Mutations in a nanobody designed against a Rhodococcus cyclase

The target was a cyclase from an unclassified Rhodococcus, possibly a single domain of it: MTDVPTQSITIATSSEELWRLLTTVDEITGWYEEWDEIEHTGSVETMKVDFTFRLRSHSKKQEVRCRVVELDAPRRLSWIEYSDKRSAVRVSFVLEPDGDGSTILTHSKEQLPR

The starting binder was a nanobody (VHH): QVQLVESGGGLVQAGGSLRLSCAASGRTDSIYRMGWFRQAPGKERDIVAAIKLSSGSTYYADSVKGRFTISRDNAKNTVYLQMNSLKPEDTAVYYCNAMESLGGLRLGDSSWGQGTQVTVSS

Predicted starting complex, target first:
């Protein structure tokens, strides 16, 4: 059984600063290359568990609806991507301080059964 | 692990033109954006122009719009800054910048060249 892709990268910024970027909803498509557009009805300051947004890829002609399911500042952010055509995917970001003002970011995707 | 080498700087009279070049080498297939920044004496480094490599979309600081043009070659490893109608206030060290996408995340560090001096005399 093949695991969902997982990667870790070291980023030369603090986990608090990286957390602000990752949880600023309107910035997501700036750093998350897979998606081109984002749509939501809330403000950035209202992001919390159960916050919802949509992501669209123009090149792949795909749209997913996302719901935040974990928000453990500044360490862990997760959402589930729902699609009409595919199993839902849990997307997770885990931030670990690296002792020198850097952050190790672990990005993973887990395909959910059913 | 991107290396950037600038060239084309020099001394020019006001109203003149210069063309800067920046050649990228190393892990160049991960670069999604290249650009030019400049730093005048006593000032902070400011963006001048940028180009997204996938789309060709460009950005220009207001102070250079209509005078400067950023472009890239067909091999996509070299970007240029054509600087026309140069003014003394354009005097600065010009730095090439590249930004990488790693694993689909545009969160990596910037790469910078050593800089090339542009001096515009009146």
């Amino acid at each position: 059984m093949t695991d969902v892709p997982t990667q870790s990268i070291t980023i030369a910024t603090s986990s608090e600063e990286l957390w602000r970027l990752l949880t600023t909803v309107d910035e997501i498509t700036g750093w998350y290359e897979e998606w081109d557009e984002i749509e939501h009805t809330g403000s950035v300051e209202t992001m919390k568990v159960d916050f919802t947004f949509r992501l669209r890829s123009h090149s792949k002609k795909q749209e997913v609806r996302c719901r935040v399911v974990e928000l453990d500042a500044p360490r862990r952010l997760s959402w589930i991507e729902y699609s009409d055509k595919r199993s839902a995917v849990r997307v997770s970001f885990v931030l670990e301080p690296d002792g020198d003002g850097s952050t190790i970011l672990t990005h993973s995707k887990e395909q959910l059964p059913r | 692990q991107v290396q950037l080498v600038e060239s084309g700087g020099g001394l020019v009279q006001a109203g003149g033109s210069l063309r800067l070049s920046c050649a990228a080498s190393g892990r160049t297939d991960s670069i999604y954006r290249m650009g030019w920044f400049r730093q005048a004496p006593g000032k902070e480094r400011d963006i001048v122009a940028a180009i997204k490599l996938s789309s060709g979309s460009t950005y220009y600081a207001d102070s250079v719009k209509g005078r400067f043009t950023i472009s890239r070659d067909n091999a996509k490893n070299t970007v240029y800054l054509q600087m026309n109608s140069l003014k003394p206030e354009d005097t600065a060290v010009y730095y090439c910048n590249a930004m990488e996408s790693l694993g689909g995340l545009r969160l990596g560090d910037s790469s910078w060249g050593q800089g090339t001096q542009v001096t515009v005399s009146s």

In the starting model, the nanobody's CDR3 loop lay against target residues G30 to E33 and a neighboring hydrophobic patch. Binder G104 and R106 made backbone-to-backbone hydrogen bonds with target E33 and W31, respectively, and binder S101 also bonded to E33. Binder L102 rested on target I9, binder L105 on target I9, W31, Y32 and H107, and binder L107 on target I11, L18 and W31.

Every structure and binding outcome described here was computed, not measured. Numbering runs sequentially along each chain and follows no antibody scheme. Each trial mutated the best design so far, called the parent.

Trial 1, G103→P in CDR3, was predicted to impair binding severely. The glycine backbone had hydrogen-bonded to target Q7, whereas the variant could not be placed on the target with confidence. Proline restricts the backbone and lacks an amide hydrogen, either of which may have disturbed the loop.

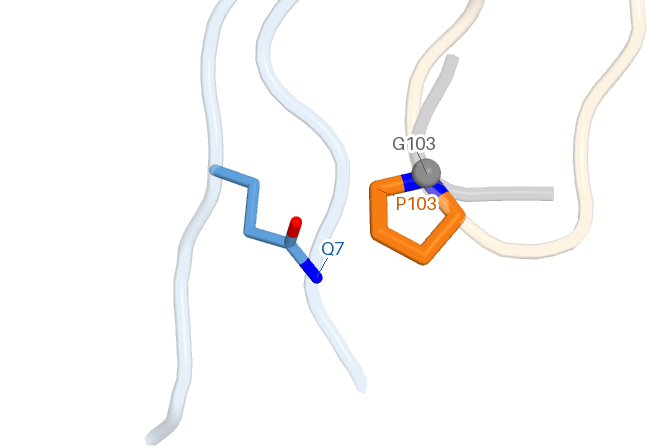
G103→P near target Q7, with the old side chain in gray, the new one in orange and target residues in blue. Throughout, dashed lines are the polar contacts of just the one model drawn; the description keeps to bonds found in a majority of the models.

In trial 2, G103→L made the nanobody far less likely to bind, by the model. No reliable pose remained in which to look for the bond to target Q7. Leucine keeps the amide hydrogen that proline lacks, so glycine's small size or backbone freedom seemed the likelier requirement.

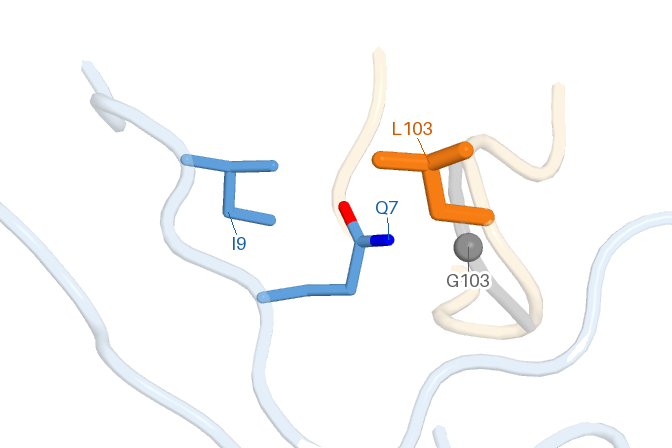
G103→L beside target Q7 and I9.

R106→N, the CDR3 mutation of trial 3, was predicted to destabilize the complex greatly. Besides pairing with the backbone of target W31, the arginine had bonded to the backbone of G30 and lain against W31 and E33. The variant's placement was uncertain, but asparagine was plausibly too short and polar to cover that surface.

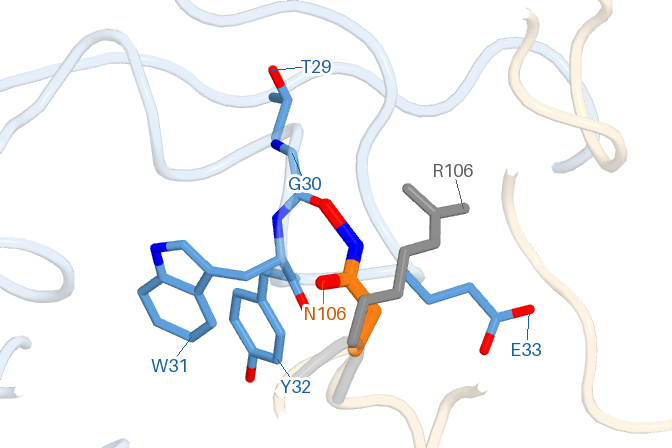
R106→N with target residues T29 through E33.

Trial 4 introduced G104→Q in CDR3 and was predicted to be highly damaging. The glycine had paired with the backbone of target E33, and with glutamine the model found no convincing arrangement. Such a close approach between main chains may have left little room for a side chain.

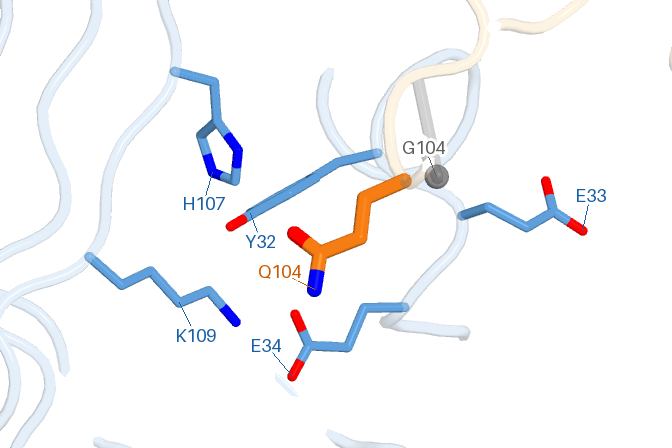
G104→Q among target Y32, E33, E34, H107 and K109.

In trial 5, S110→G was predicted to be tolerated, leaving binding about the same. Neither serine nor glycine kept a consistent contact with the target from this later part of CDR3, which fitted the neutral result. The mutation was not carried forward.

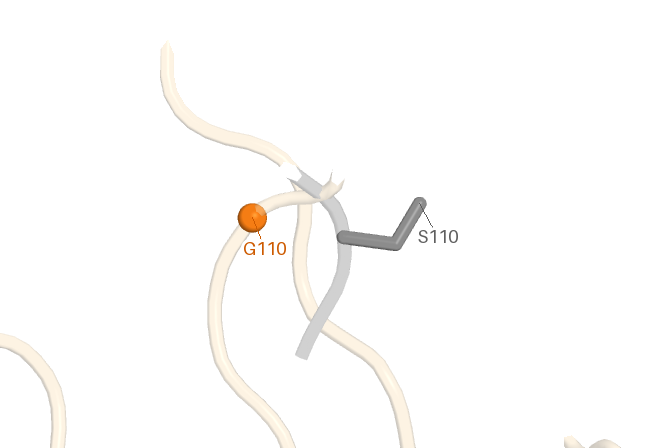
S110→G, with no target residue near enough to be drawn.

Trial 6 combined G103→N/G104→Y/L105→Q and was predicted to impair binding sharply. In the parent, this stretch had supplied backbone bonds to target Q7 and E33 and a leucine seated among target I9, W31, Y32 and H107. The variant had no dependable pose. Crowding at the glycine positions and a polar amide in a largely nonpolar site could both have contributed.

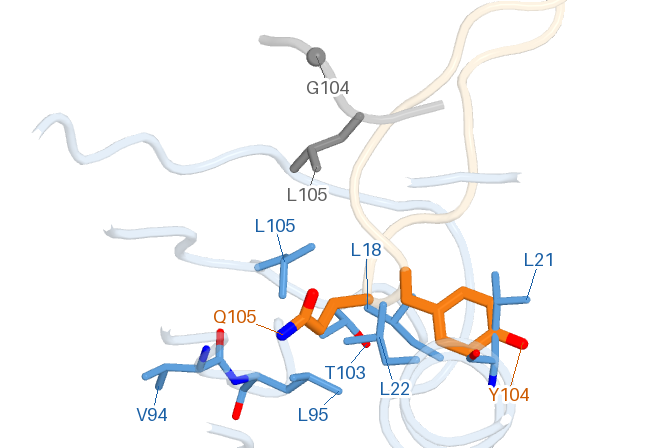
L105→Q and G104→Y, overlaid on the parent's pose, with target residues including L18, L21, L22 and L105.

With R106→Y in trial 7, the nanobody became far more likely to bind, by the model. Tyrosine kept the backbone pairing with target W31 and the packing against W31 and E33, but gave up arginine's bond to G30. Binder R33 in CDR1 now bonded to that G30 backbone, and binder K52 in CDR2 gained hydrogen bonds to the backbones of target E33 and W35. An uncharged ring probably suited the tryptophan surface, and removing a positive charge may have let these other basic residues approach. This variant became the parent.

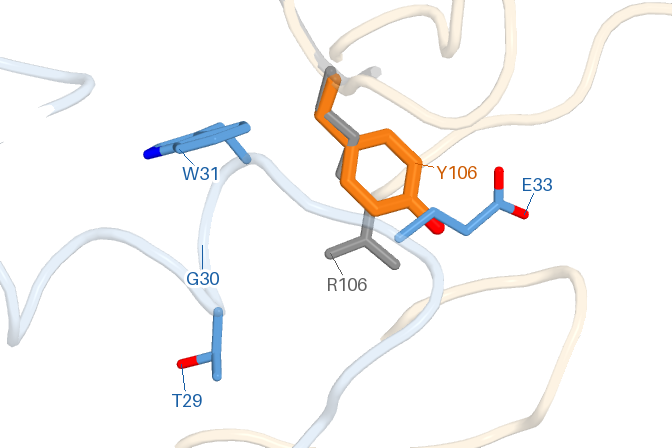
R106→Y against target T29, G30, W31 and E33.

Trial 8 placed G103→D in the new parent and was predicted to be very damaging. The glycine had still been bonded through its backbone to target Q7, but the aspartate variant lacked a trustworthy pose. An acidic residue thus fared like proline and leucine, again suggesting a need for glycine's geometry.

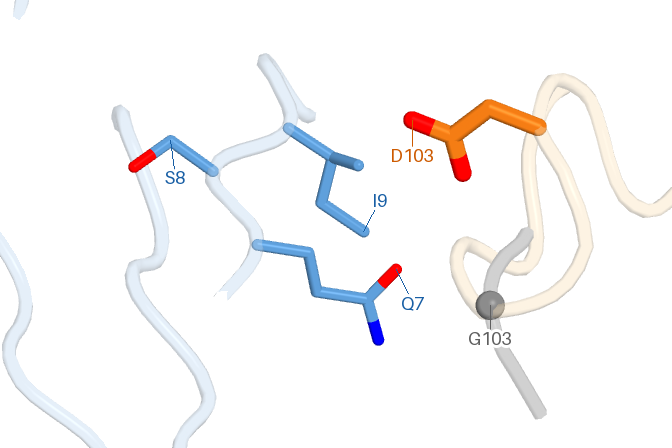
G103→D, overlaid on the parent's pose, near target Q7, S8 and I9.

L105→H, in trial 9, was predicted to destabilize the complex markedly. This CDR3 leucine had nestled against target W31, Y32 and H107, and the histidine variant could not be positioned reliably. A flat, more polar imidazole was probably a poor substitute for an aliphatic side chain among those rings.

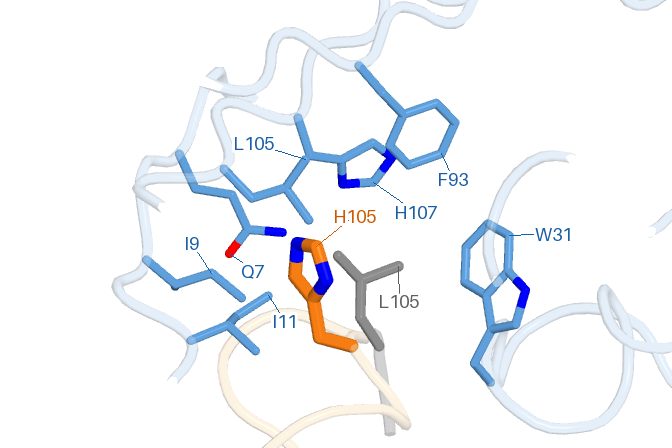
Binder L105→H, overlaid on the parent's pose, with target residues including I9, I11, W31, F93 and H107.

Trial 10 made the CDR2 mutation S57→G, which was predicted to impair binding greatly. Serine had hydrogen-bonded to target D36, whereas glycine only grazed it. Binder K52 picked up bonds to the backbones of target T29 and Y32, but these did not compensate. The serine hydroxyl appeared to help anchor CDR2, although added flexibility from glycine may also have mattered.

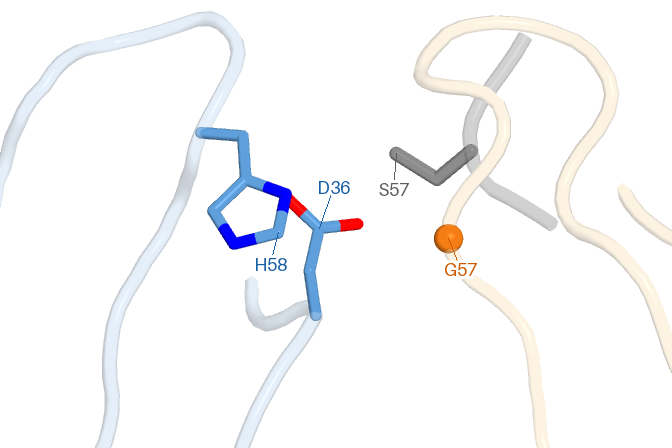
S57→G beside target D36 and H58.

In trial 11, L102→R/G104→V/Y106→N left the nanobody much less likely to bind, by the model. These CDR3 positions had covered target I9, paired with the E33 backbone and lain along W31, respectively, and no credible complex emerged after the change. Asparagine at 106 had already been unfavorable alone, so the trial said little about the other two mutations.

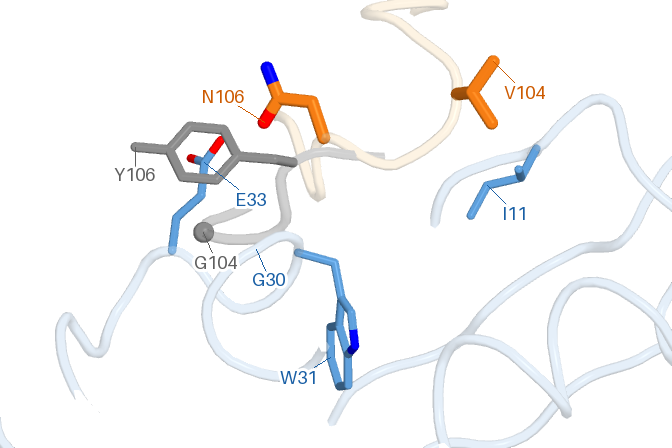
Y106→N and G104→V with target I11, G30, W31 and E33.

Trial 12, S54→K/L102→Y/Y106→R, was predicted to be severely damaging. In the parent, S54 in CDR2 had hydrogen-bonded to target E33, L102 had rested on target I9, and Y106 had lain against target W31 and E33. The variant's binding mode was unresolved. Restoring arginine undid the mutation from trial 7 and may have explained much of the loss, but the larger residues at 54 and 102 could not be judged separately.

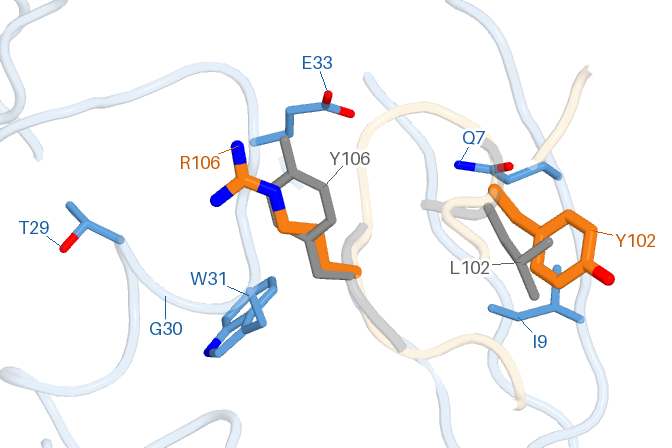
Y106→R and L102→Y with target residues including Q7, I9, W31 and E33.

The mutations of trial 13, R33→N/S57→V/L102→I, one in each CDR, were predicted to destabilize the complex strongly. Asparagine retained the bond to the target G30 backbone, and isoleucine still met target I9. Valine, however, merely leaned on target D36 where serine had hydrogen-bonded, and binder K52 and S54 lost their hydrogen bonds to target E33. A nonpolar group beside a carboxylate was a plausible cause, consistent with trial 10, but it was not isolated.

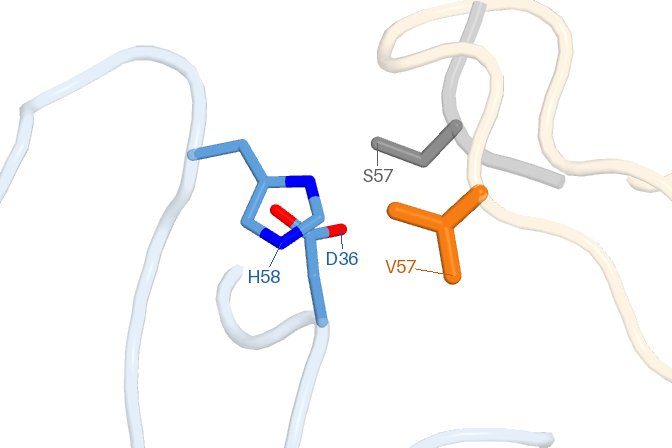
S57→V beside target D36 and H58.

Trial 14, I31→S/S54→A/Y106→L, was predicted to improve binding. Binder position 31 in CDR1 only brushed target E33 before and after, while alanine at 54 gave up serine's hydrogen bond to E33. Leucine at 106 preserved the backbone pairing with target W31 and the packing on W31 and E33, suggesting that nonpolar bulk could serve without an aromatic ring. These contacts did not explain the gain, and the trial alone could not assign it to any one mutation. All three were carried forward in the new parent.

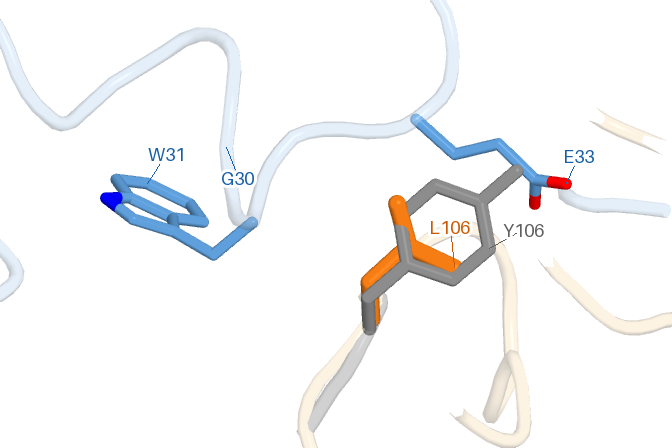
Y106→L against target G30, W31 and E33.

Trial 15 reversed one of them with S31→I and was predicted to impair binding heavily. Serine had made only glancing contact with target E33, yet with isoleucine the model no longer settled on a pose. Serine therefore mattered in this parent, for reasons the contacts did not reveal. Earlier parents had accommodated I31, so the effect may have depended on the residues at 54 and 106.

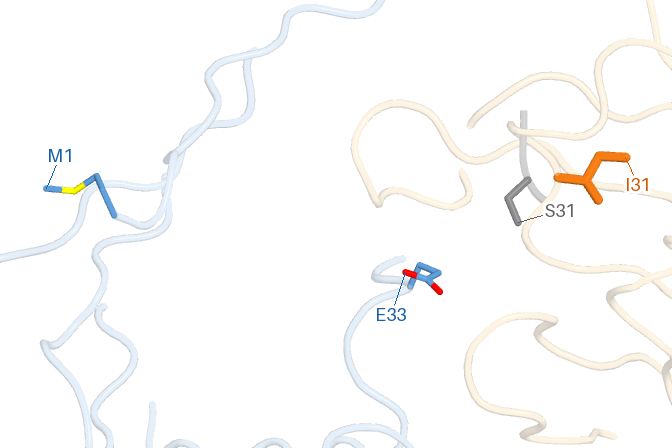
S31→I with target M1 and E33.

By the model, S57→R in trial 16 made binding far less likely. Arginine replaced serine's hydrogen bond to target D36 with a salt bridge and also bonded to target S59. Meanwhile, binder K52 traded its own salt bridge with target D36 for one with E33 and lost its bond to the W35 backbone, and binder R33 let go of target G30. The long cation seemed to compete with K52 for D36, so a locally attractive contact may have disrupted the wider network.

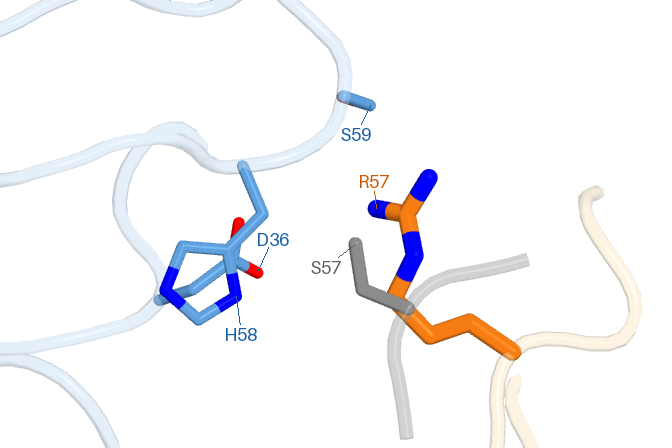
S57→R near target D36, H58 and S59.

In trial 17, G103→S/G104→S/L105→I was predicted to be strongly damaging. The parent had bonded to target Q7 and E33 through the glycines and met target W31, Y32 and H107 through the leucine, but the variant could not be placed with any certainty. Even these modest changes were not accepted together, suggesting that this stretch of CDR3 depended on a precise shape.

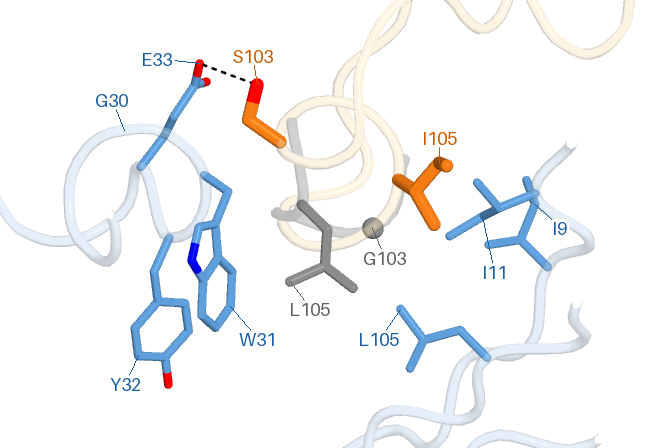
Binder L105→I and G103→S with target residues including I9, I11, W31, Y32 and E33.

The best design came from trial 14, differed from the start by I31→S/S54→A/R106→L, and was far more likely than the start to bind, by the model: QVQLVESGGGLVQAGGSLRLSCAASGRTDSSYRMGWFRQAPGKERDIVAAIKLASGSTYYADSVKGRFTISRDNAKNTVYLQMNSLKPEDTAVYYCNAMESLGGLLLGDSSWGQGTQVTVSS

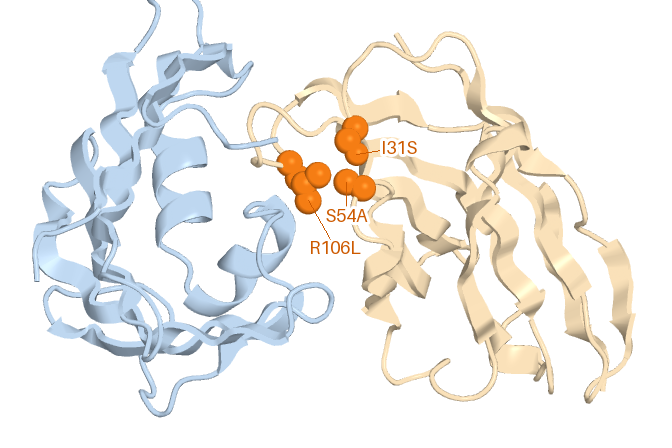
The whole final complex, with the target in pale blue, the binder in pale orange and side chains that differ from the start as orange spheres.

For this target, the predictions favored a CDR3 that combined backbone pairing with hydrophobic packing. In the confidently modelled final interface, binder S101 bonded to target E33, while the backbones of binder G103, G104 and L106 bonded to target Q7, E33 and W31, respectively. Glycine was preferred at 103 and 104 over every replacement tried. Binder L102 covered target I9, binder L105 met target W31, Y32 and H107, and binder L107 lay on target I11 and W31. Of these three leucines, only L105 was tested alone, and L107 was never varied. Position 106 did best with a sizeable, uncharged side chain: tyrosine as a single mutation, or leucine alongside S31 and A54.

Around that core, the predictions favored a polar network, with binder R33 on the target G30 backbone, binder K52 on target D36 and the backbones of E33 and W35, and a small hydrogen-bonding serine at binder position 57 facing D36. They argued against adding side chains at 103 or 104, placing polar residues at 105, using asparagine or returning to arginine at 106, restoring isoleucine at 31 in the final design, and either removing the hydroxyl at 57 or putting a long cation there.